# Substitutions in a minibinder against the RepA N-terminus

The target is the N-terminus of replication initiator protein A (RepA) from Bacillota.

Target sequence: MFYKVPKALFTEEKYRSVSTDAKMLYGLLLDRMHLSAKNGWTDKQGRVYQFFTVKEARDKLRFGHEKICKLFSELERADLIVRKRQGQGKPSIIYLKKF

Starting binder sequence: SERERKREIRRLRREVREAARRRAPPSELARLLRELLRALREAGSDFSAHVKRQIENLIRYIDEGDEESDEDELYNHAAYVAEEVEEELNAQ

In silico complex, binder last:
């Protein structure tokens, strides 16, 4: 199994400021999106959605809490993901921008 | 009756949400999901094809579980679908 990171993240000017670590996080999210699609996890608008917590990202990337939060924020600011809050005690819903 | 059917769906939805919260054995969750799906199908068009499909997907995820399956995924998605059913109940 491999994580795939879109070449566009490295070649397009608008993603120049996205850190390599954030691009790696995007690769993890993309892998999860493929699994969500395979399993049919869609919202009422037909969008594939996923859960990927800060804790899970910390476990996989071996960074601290604050850095992981920064990486998610980088992806949001670059319009590479959208995060939707679910309320107290529930994981955020994440949508990936399609290339 | 239609009122009693809605009450049963509301109860089953709560049981699914609670089972997800306490991470009940997947077989117990699947049993609850099948009961909920049956009740939703009997309600016909009062409930969307979307929520019925999501429950079918959850049951399949449990029944066809393999090394790629993740219990956190199961319980998070089960809770999400339970909330979608609740939203449709409140729209009645």
């Amino acid at each position: 199994m491999f994580y795939k990171v879109p070449k566009a993240l490295f070649t397009e000017e608008k993603y120049r400021s996205v850190s390599t670590d954030a691009k790696m996080l995007y690769g993890l999210l993309l892998d999860r999106m493929h699994l969500s699609a395979k399993n049919g996890w869609t919202d009422k608008q037909g969008r594939v959605y996923q859960f990927f917590t800060v804790k899970e990202a910390r476990d996989k990337l071996r960074f601290g809490h604050e850095k992981i939060c920064k990486l998610f924020s980088e992806l949001e600011r670059a319009d590479l993901i959208v995060r939707k809050r679910q309320g107290q005690g529930k994981p955020s819903i994440i949508y990936l921008k399609k290339f | 009756s239609e009122r009693e059917r809605k009450r049963e769906i509301r109860r089953l939805r709560r049981e699914v949400r609670e089972a997800a919260r306490r991470r009940a054995p997947p077989s117990e969750l699947a049993r609850l999901l099948r009961e909920l799906l049956r009740a939703l199908r009997e309600a016909g068009s009062d409930f969307s094809a979307h929520v019925k499909r999501q429950i079918e997907n959850l049951i399949r995820y449990i029944d066809e579980g393999d090394e790629e399956s993740d219990e956190d995924e199961l319980y998070n998605h089960a809770a999400y679908v339970a909330e979608e059913v609740e939203e449709e109940l409140n729209a009645q």

All structures and binding effects here are model predictions, and experiments might show otherwise.

## 1. Asn76 to Asp, Glu83 to Phe, Glu87 to Asp

On the binder's fourth helix, Asn76 rests against target Phe51 and Pro91, while Glu83 and Glu87 graze target Lys90 and Lys44, respectively. The mutant is predicted to be strongly deleterious. Asp76 loses target Pro91, Phe83 gains nothing, and Asp87 disengages. A charge beside nonpolar residues may be costly, though binder Glu73 also loses its salt bridge to target Arg32.

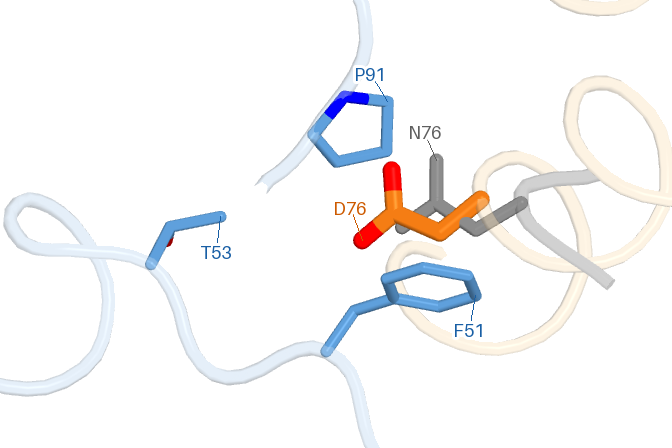
Asn76 to Asp, with the old side chain gray, the new one orange, and target Phe51, Thr53 and Pro91 blue. Throughout, dashed lines are the polar contacts of just the one model drawn; some don't hold up in repeat predictions, and the text doesn't count them.

## 2. Glu73 to Asp, His77 to Met, Glu84 to Val

On the same helix, His77 hydrogen-bonds to target Trp41 and Tyr49 and touches Phe51. Binder Glu73 pairs with target Arg32, and Glu84 lies against target Lys44. Predicted affinity is much lower. Asp73 keeps the salt bridge, but Val84 hardly reaches the lysine and Met77 forms neither hydrogen bond, suggesting that this aromatic patch needs a polar partner.

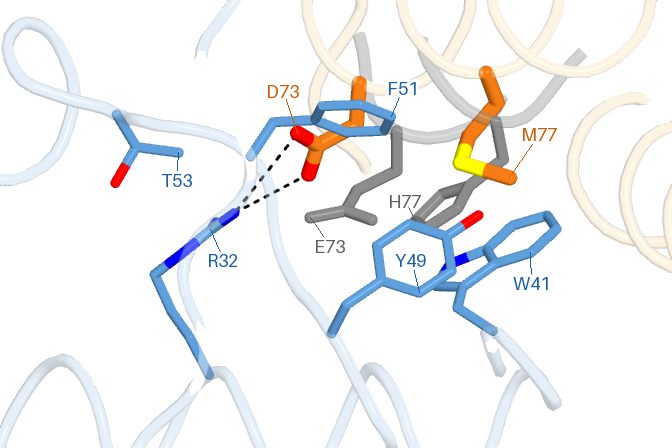
His77 to Met and Glu73 to Asp, with target Arg32, Trp41, Tyr49 and Phe51.

## 3. Glu68 to Gln

Glu68, in a binder loop, forms a salt bridge with target Lys38. The substitution is predicted to be neutral and is not kept. Gln68 has no lasting contact, so the bridge seems dispensable.

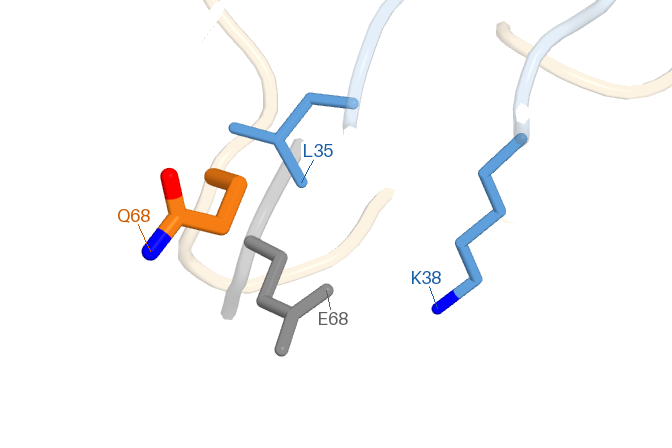
Glu68 to Gln, near target Leu35 and Lys38.

## 4. Asn57 to Trp

Asn57, on the binder's third helix, hydrogen-bonds to the backbone of target Gly40 and leans on Trp41. The modelled interaction gets far weaker. The mutant cannot be placed reliably on the target; an indole is probably too bulky so close to the target backbone.

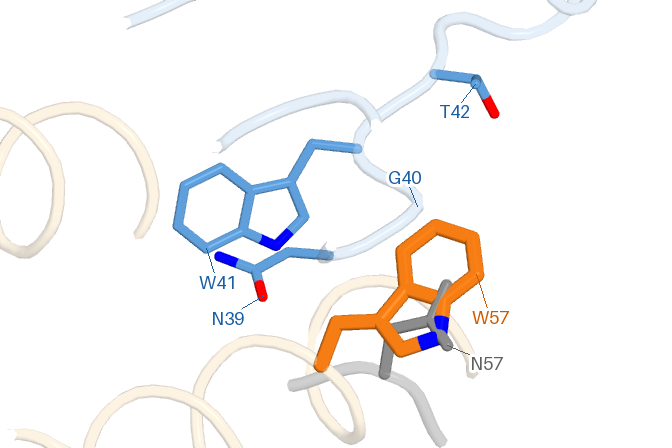
Asn57 to Trp, beside target Asn39, Gly40, Trp41 and Thr42.

## 5. Glu68 to Phe

The binder glutamate that pairs with target Lys38 now becomes aromatic. This is expected to reduce affinity. Phe68 finds no stable partner, and binder Glu67 takes over the bridge. Since glutamine is tolerated, an exposed hydrophobic ring is a likelier cause than the lost charge.

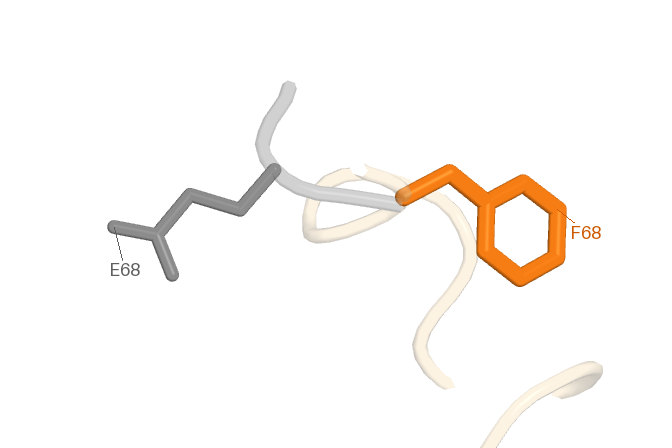
Glu68 to Phe, with the old binder laid onto the new pose and no target residue close enough to draw.

## 6. Tyr61 to Val, Tyr80 to Trp, Glu88 to Asp

Binder Tyr61 covers target Asn39 and Trp41, Tyr80 sits against target Tyr49, Phe51 and Ile93, and Glu88 pairs with target Lys44. Predicted affinity is lower. These contacts all persist, and Trp80 even hydrogen-bonds to target Tyr49 and reaches Gln86. The contacts offer no clear explanation, though valine may bury less surface.

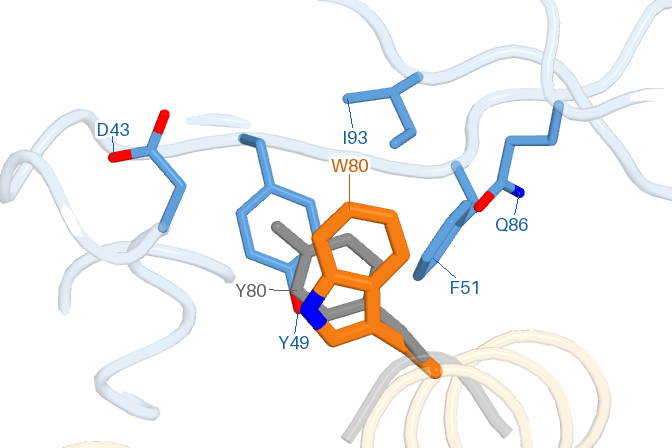
Tyr80 to Trp, among target Tyr49, Phe51, Gln86 and Ile93.

## 7. Arg60 to Gln, Tyr61 to Met, Glu84 to Tyr

Binder Arg60 has no regular partner, Tyr61 lies over target Asn39 and Trp41, and Glu84 touches target Lys44. Together the substitutions are expected to reduce affinity sharply. Gln60 stays free and Tyr84 retains the lysine, but Met61 only brushes the tryptophan. Lost packing at position 61 plausibly contributes.

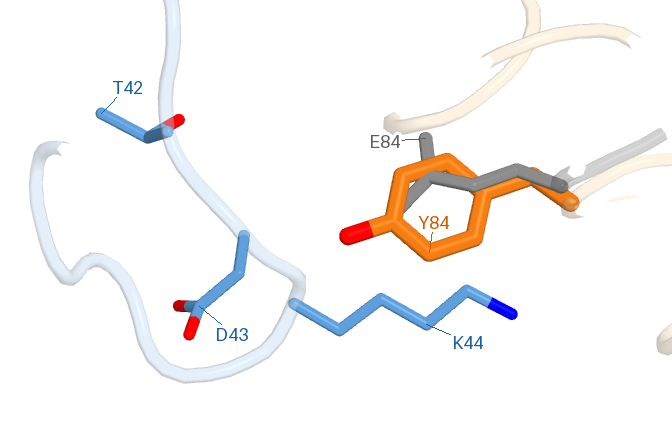
Glu84 to Tyr, near target Thr42, Asp43 and Lys44.

## 8. His50 to Trp

His50, on the binder's third helix, rests on target Asp43 and Lys44. Predicted affinity is essentially unchanged, so the starting design stays. Trp50 adds hydrogen bonds to the backbone of target Thr42 and Asp43, but the cost of accommodating a larger ring may offset them.

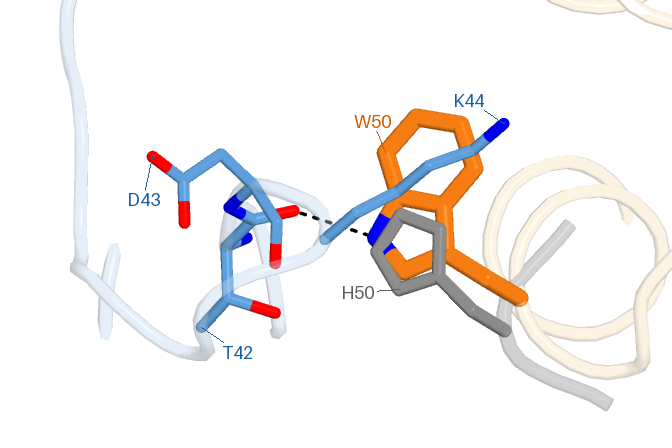
His50 to Trp, against target Thr42, Asp43 and Lys44.

## 9. Asn57 to Ser, Tyr61 to Thr, Glu73 to Ser

Binder Asn57 and Tyr61 hold the target's Asn39 to Trp41 stretch, while Glu73 pairs with target Arg32. The modelled interaction gets weaker. Ser57 hydrogen-bonds to target Trp41 and the Asn39 backbone, and Ser73 to target Arg32, but Thr61 makes only glancing contact. The new bonds apparently cannot replace the lost packing and salt bridge.

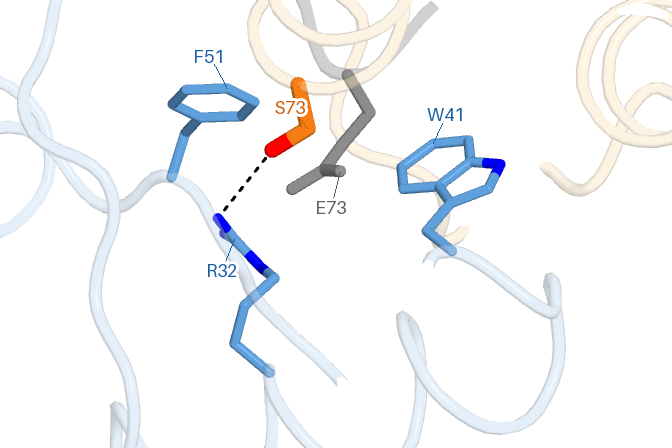
Glu73 to Ser, with target Arg32, Trp41 and Phe51.

## 10. Asn57 to Asp

Binder Asn57, which touches target Trp41 and bonds to the Gly40 backbone, becomes an acid of similar size. The change is predicted to be highly deleterious. No dependable binding geometry emerges. Aspartate lacks the amide's hydrogen-bond donor, so, taken with the tryptophan result, this site probably needs a compact, uncharged donor.

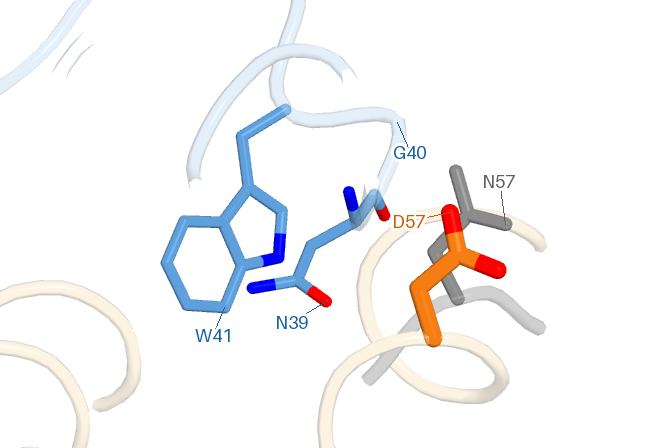
Asn57 to Asp, beside target Asn39, Gly40 and Trp41.

## 11. Gln54 to Met, Glu83 to Thr, Glu84 to Lys

Binder Gln54 bonds to the target's Thr42 backbone, Glu83 skims target Lys90, and Glu84 meets target Lys44. The combination is predicted to be neutral and is set aside. Met54 and Thr83 touch the target only lightly, and Lys84 lets go. A new bond from binder His50 to target Thr42 may compensate, even as His77 loses its bond to target Tyr49.

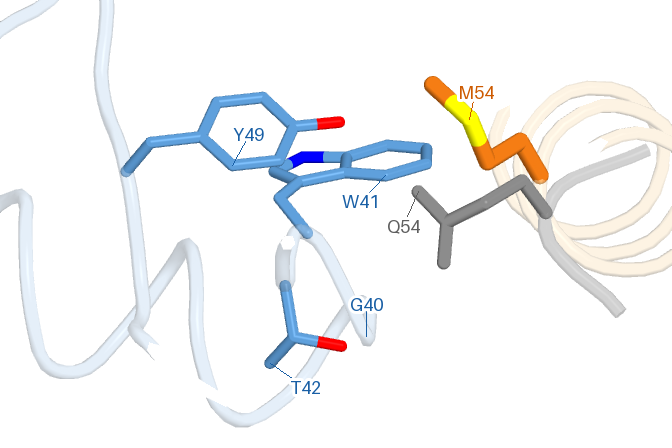
Gln54 to Met, with target Gly40, Trp41, Thr42 and Tyr49.

## 12. Ala30 to Lys, His50 to Tyr, Glu83 to Asp

Ala30, on the binder's second helix, has no persistent target contact; His50 lies on target Asp43 and Lys44, and Glu83 grazes target Lys90. Predicted affinity is higher, and this becomes the best design so far. Tyr50 extends its packing to target Thr42 and bonds to that backbone, while Asp83 forms a salt bridge with target Lys90. Either or both could explain the gain, as Lys30 remains unengaged.

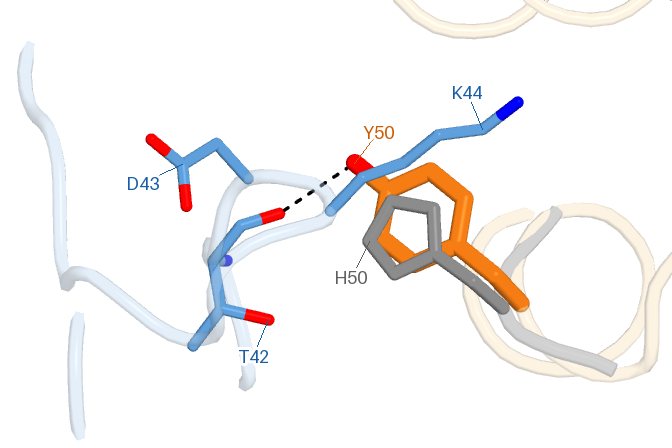
His50 to Tyr, against target Thr42, Asp43 and Lys44.

## 13. His77 to Asn

Binder His77 sits among target Trp41, Tyr49 and Phe51, hydrogen-bonding to the first two. The substitution is predicted to be beneficial and is carried forward. Asn77 still touches the tryptophan and bonds to the tyrosine. Binder Glu73 trades its bridge with target Arg32 for packing and a hydrogen bond with Trp41, perhaps because the smaller amide makes room.

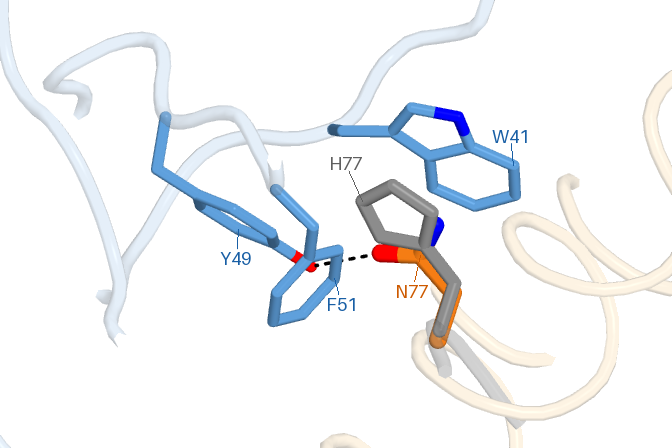
His77 to Asn, among target Trp41, Tyr49 and Phe51.

## 14. Tyr50 to Phe, Gln54 to Met, Leu58 to Phe

Binder Tyr50 and Gln54 now bond to the target backbone at Thr42 and Gly40, respectively, and Leu58 abuts target Trp41. The modelled interaction becomes much weaker. The binder's placement is too uncertain to read contacts. Removing the polar groups while crowding the tryptophan is a plausible cause, but the effects cannot be separated.

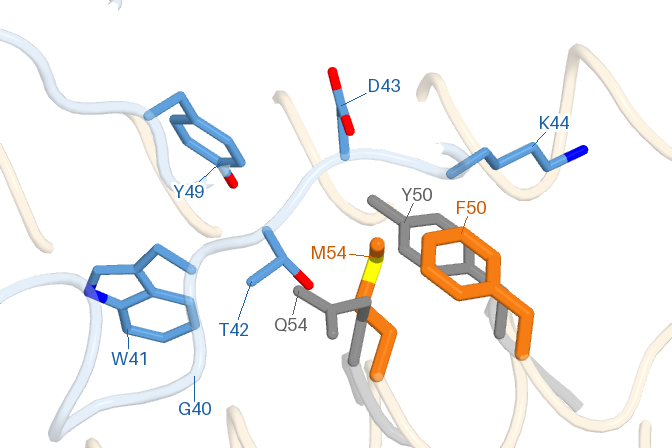
Tyr50 to Phe and Gln54 to Met, laid onto the earlier design's pose near target Gly40, Trp41, Thr42 and Lys44.

## 15. Tyr50 to His, Asn77 to His, Tyr80 to Pro

Binder Tyr50 spans target Thr42 through Lys44, Asn77 meets target Trp41 and Tyr49, and Tyr80 covers target Tyr49 and Ile93. This mutant is expected to reduce affinity. Both histidines make hydrogen bonds, but Pro80 merely skims target Phe51 and Gln86. Proline may also strain the helix, adding to any cost of the reversions.

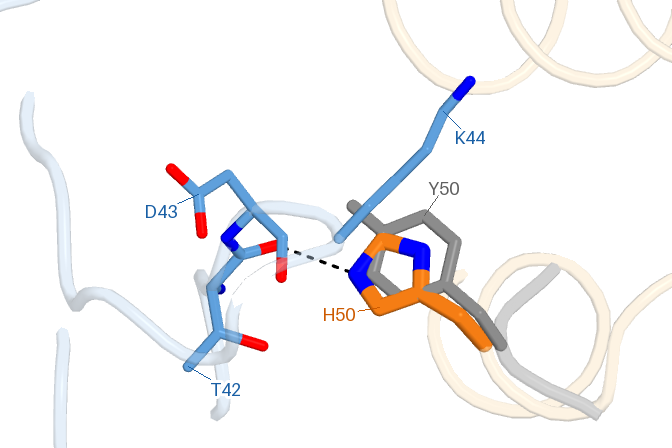
Tyr50 to His, against target Thr42, Asp43 and Lys44.

## 16. Glu4 to Arg, Tyr50 to His, Asn77 to His

Glu4, on the binder's first helix, has no settled target partner; Tyr50 bonds to target Thr42 and Asn77 to target Tyr49. The mutant is predicted to be deleterious. Arg4 stays free, His50 lacks the backbone bond, and with His77 restored, binder Glu73 leaves target Trp41 for Arg32. The reversions therefore seem the likelier cause.

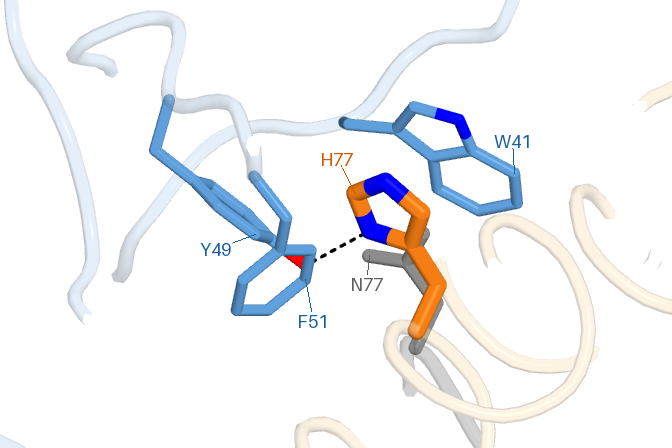
Asn77 to His, among target Trp41, Tyr49 and Phe51.

## 17. Leu58 to Gln, Tyr61 to Leu, Glu73 to Asp

All three binder residues lie against target Trp41, with Glu73 also hydrogen-bonding to it. Predicted affinity is lower than for the best design so far. Gln58 and Leu61 keep contact, but Asp73 turns to target Arg32, and binder Asn57 slips off the tryptophan. A looser enclosure of that ring may be responsible.

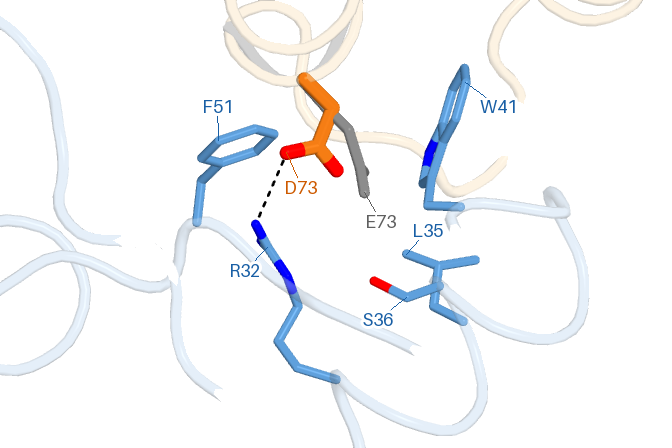
Glu73 to Asp, with target Arg32, Trp41 and Phe51.

## What the predictions favor

The best design overall is mutant 13, carrying Ala30 to Lys, His50 to Tyr, His77 to Asn and Glu83 to Asp.

Final binder sequence: SERERKREIRRLRREVREAARRRAPPSELKRLLRELLRALREAGSDFSAYVKRQIENLIRYIDEGDEESDEDELYNNAAYVADEVEEELNAQ

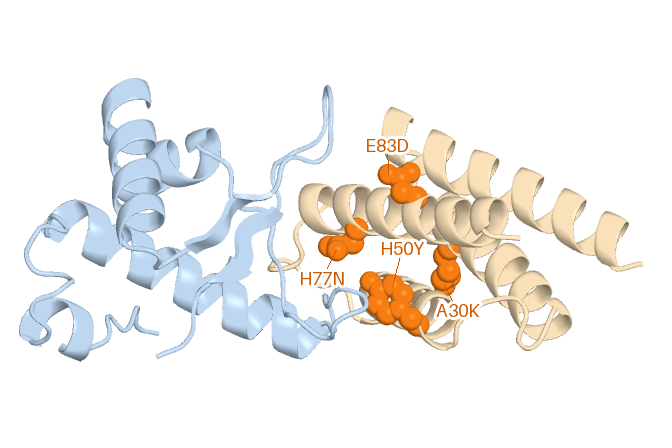
The final complex, with the target pale blue, the binder pale orange and side chains that differ from the start as orange spheres.

The predictions favor a binder whose third and fourth helices enclose target Trp41 and hydrogen-bond to the neighboring backbone. On the binder, the clearest preferences are small, neutral amides at 57 and 77, both supported by single substitutions. Combined substitutions suggest, less firmly, keeping aliphatic Leu58, aromatic Tyr61 and the longer acid Glu73 around the tryptophan, with Tyr80 over target Tyr49 and Ile93.

Toward the edge, the favored design has a hydrogen-bonding aromatic at 50, Gln54 on the target backbone, and acids at 83 and 88 facing target Lys90 and Lys44. The predictions argue against bulk or negative charge at binder position 57 and phenylalanine at 68, and more tentatively against smaller residues at 61, proline at 80, or making both 50 and 54 nonpolar. Extra hydrogen bonds alone do not ensure higher predicted affinity.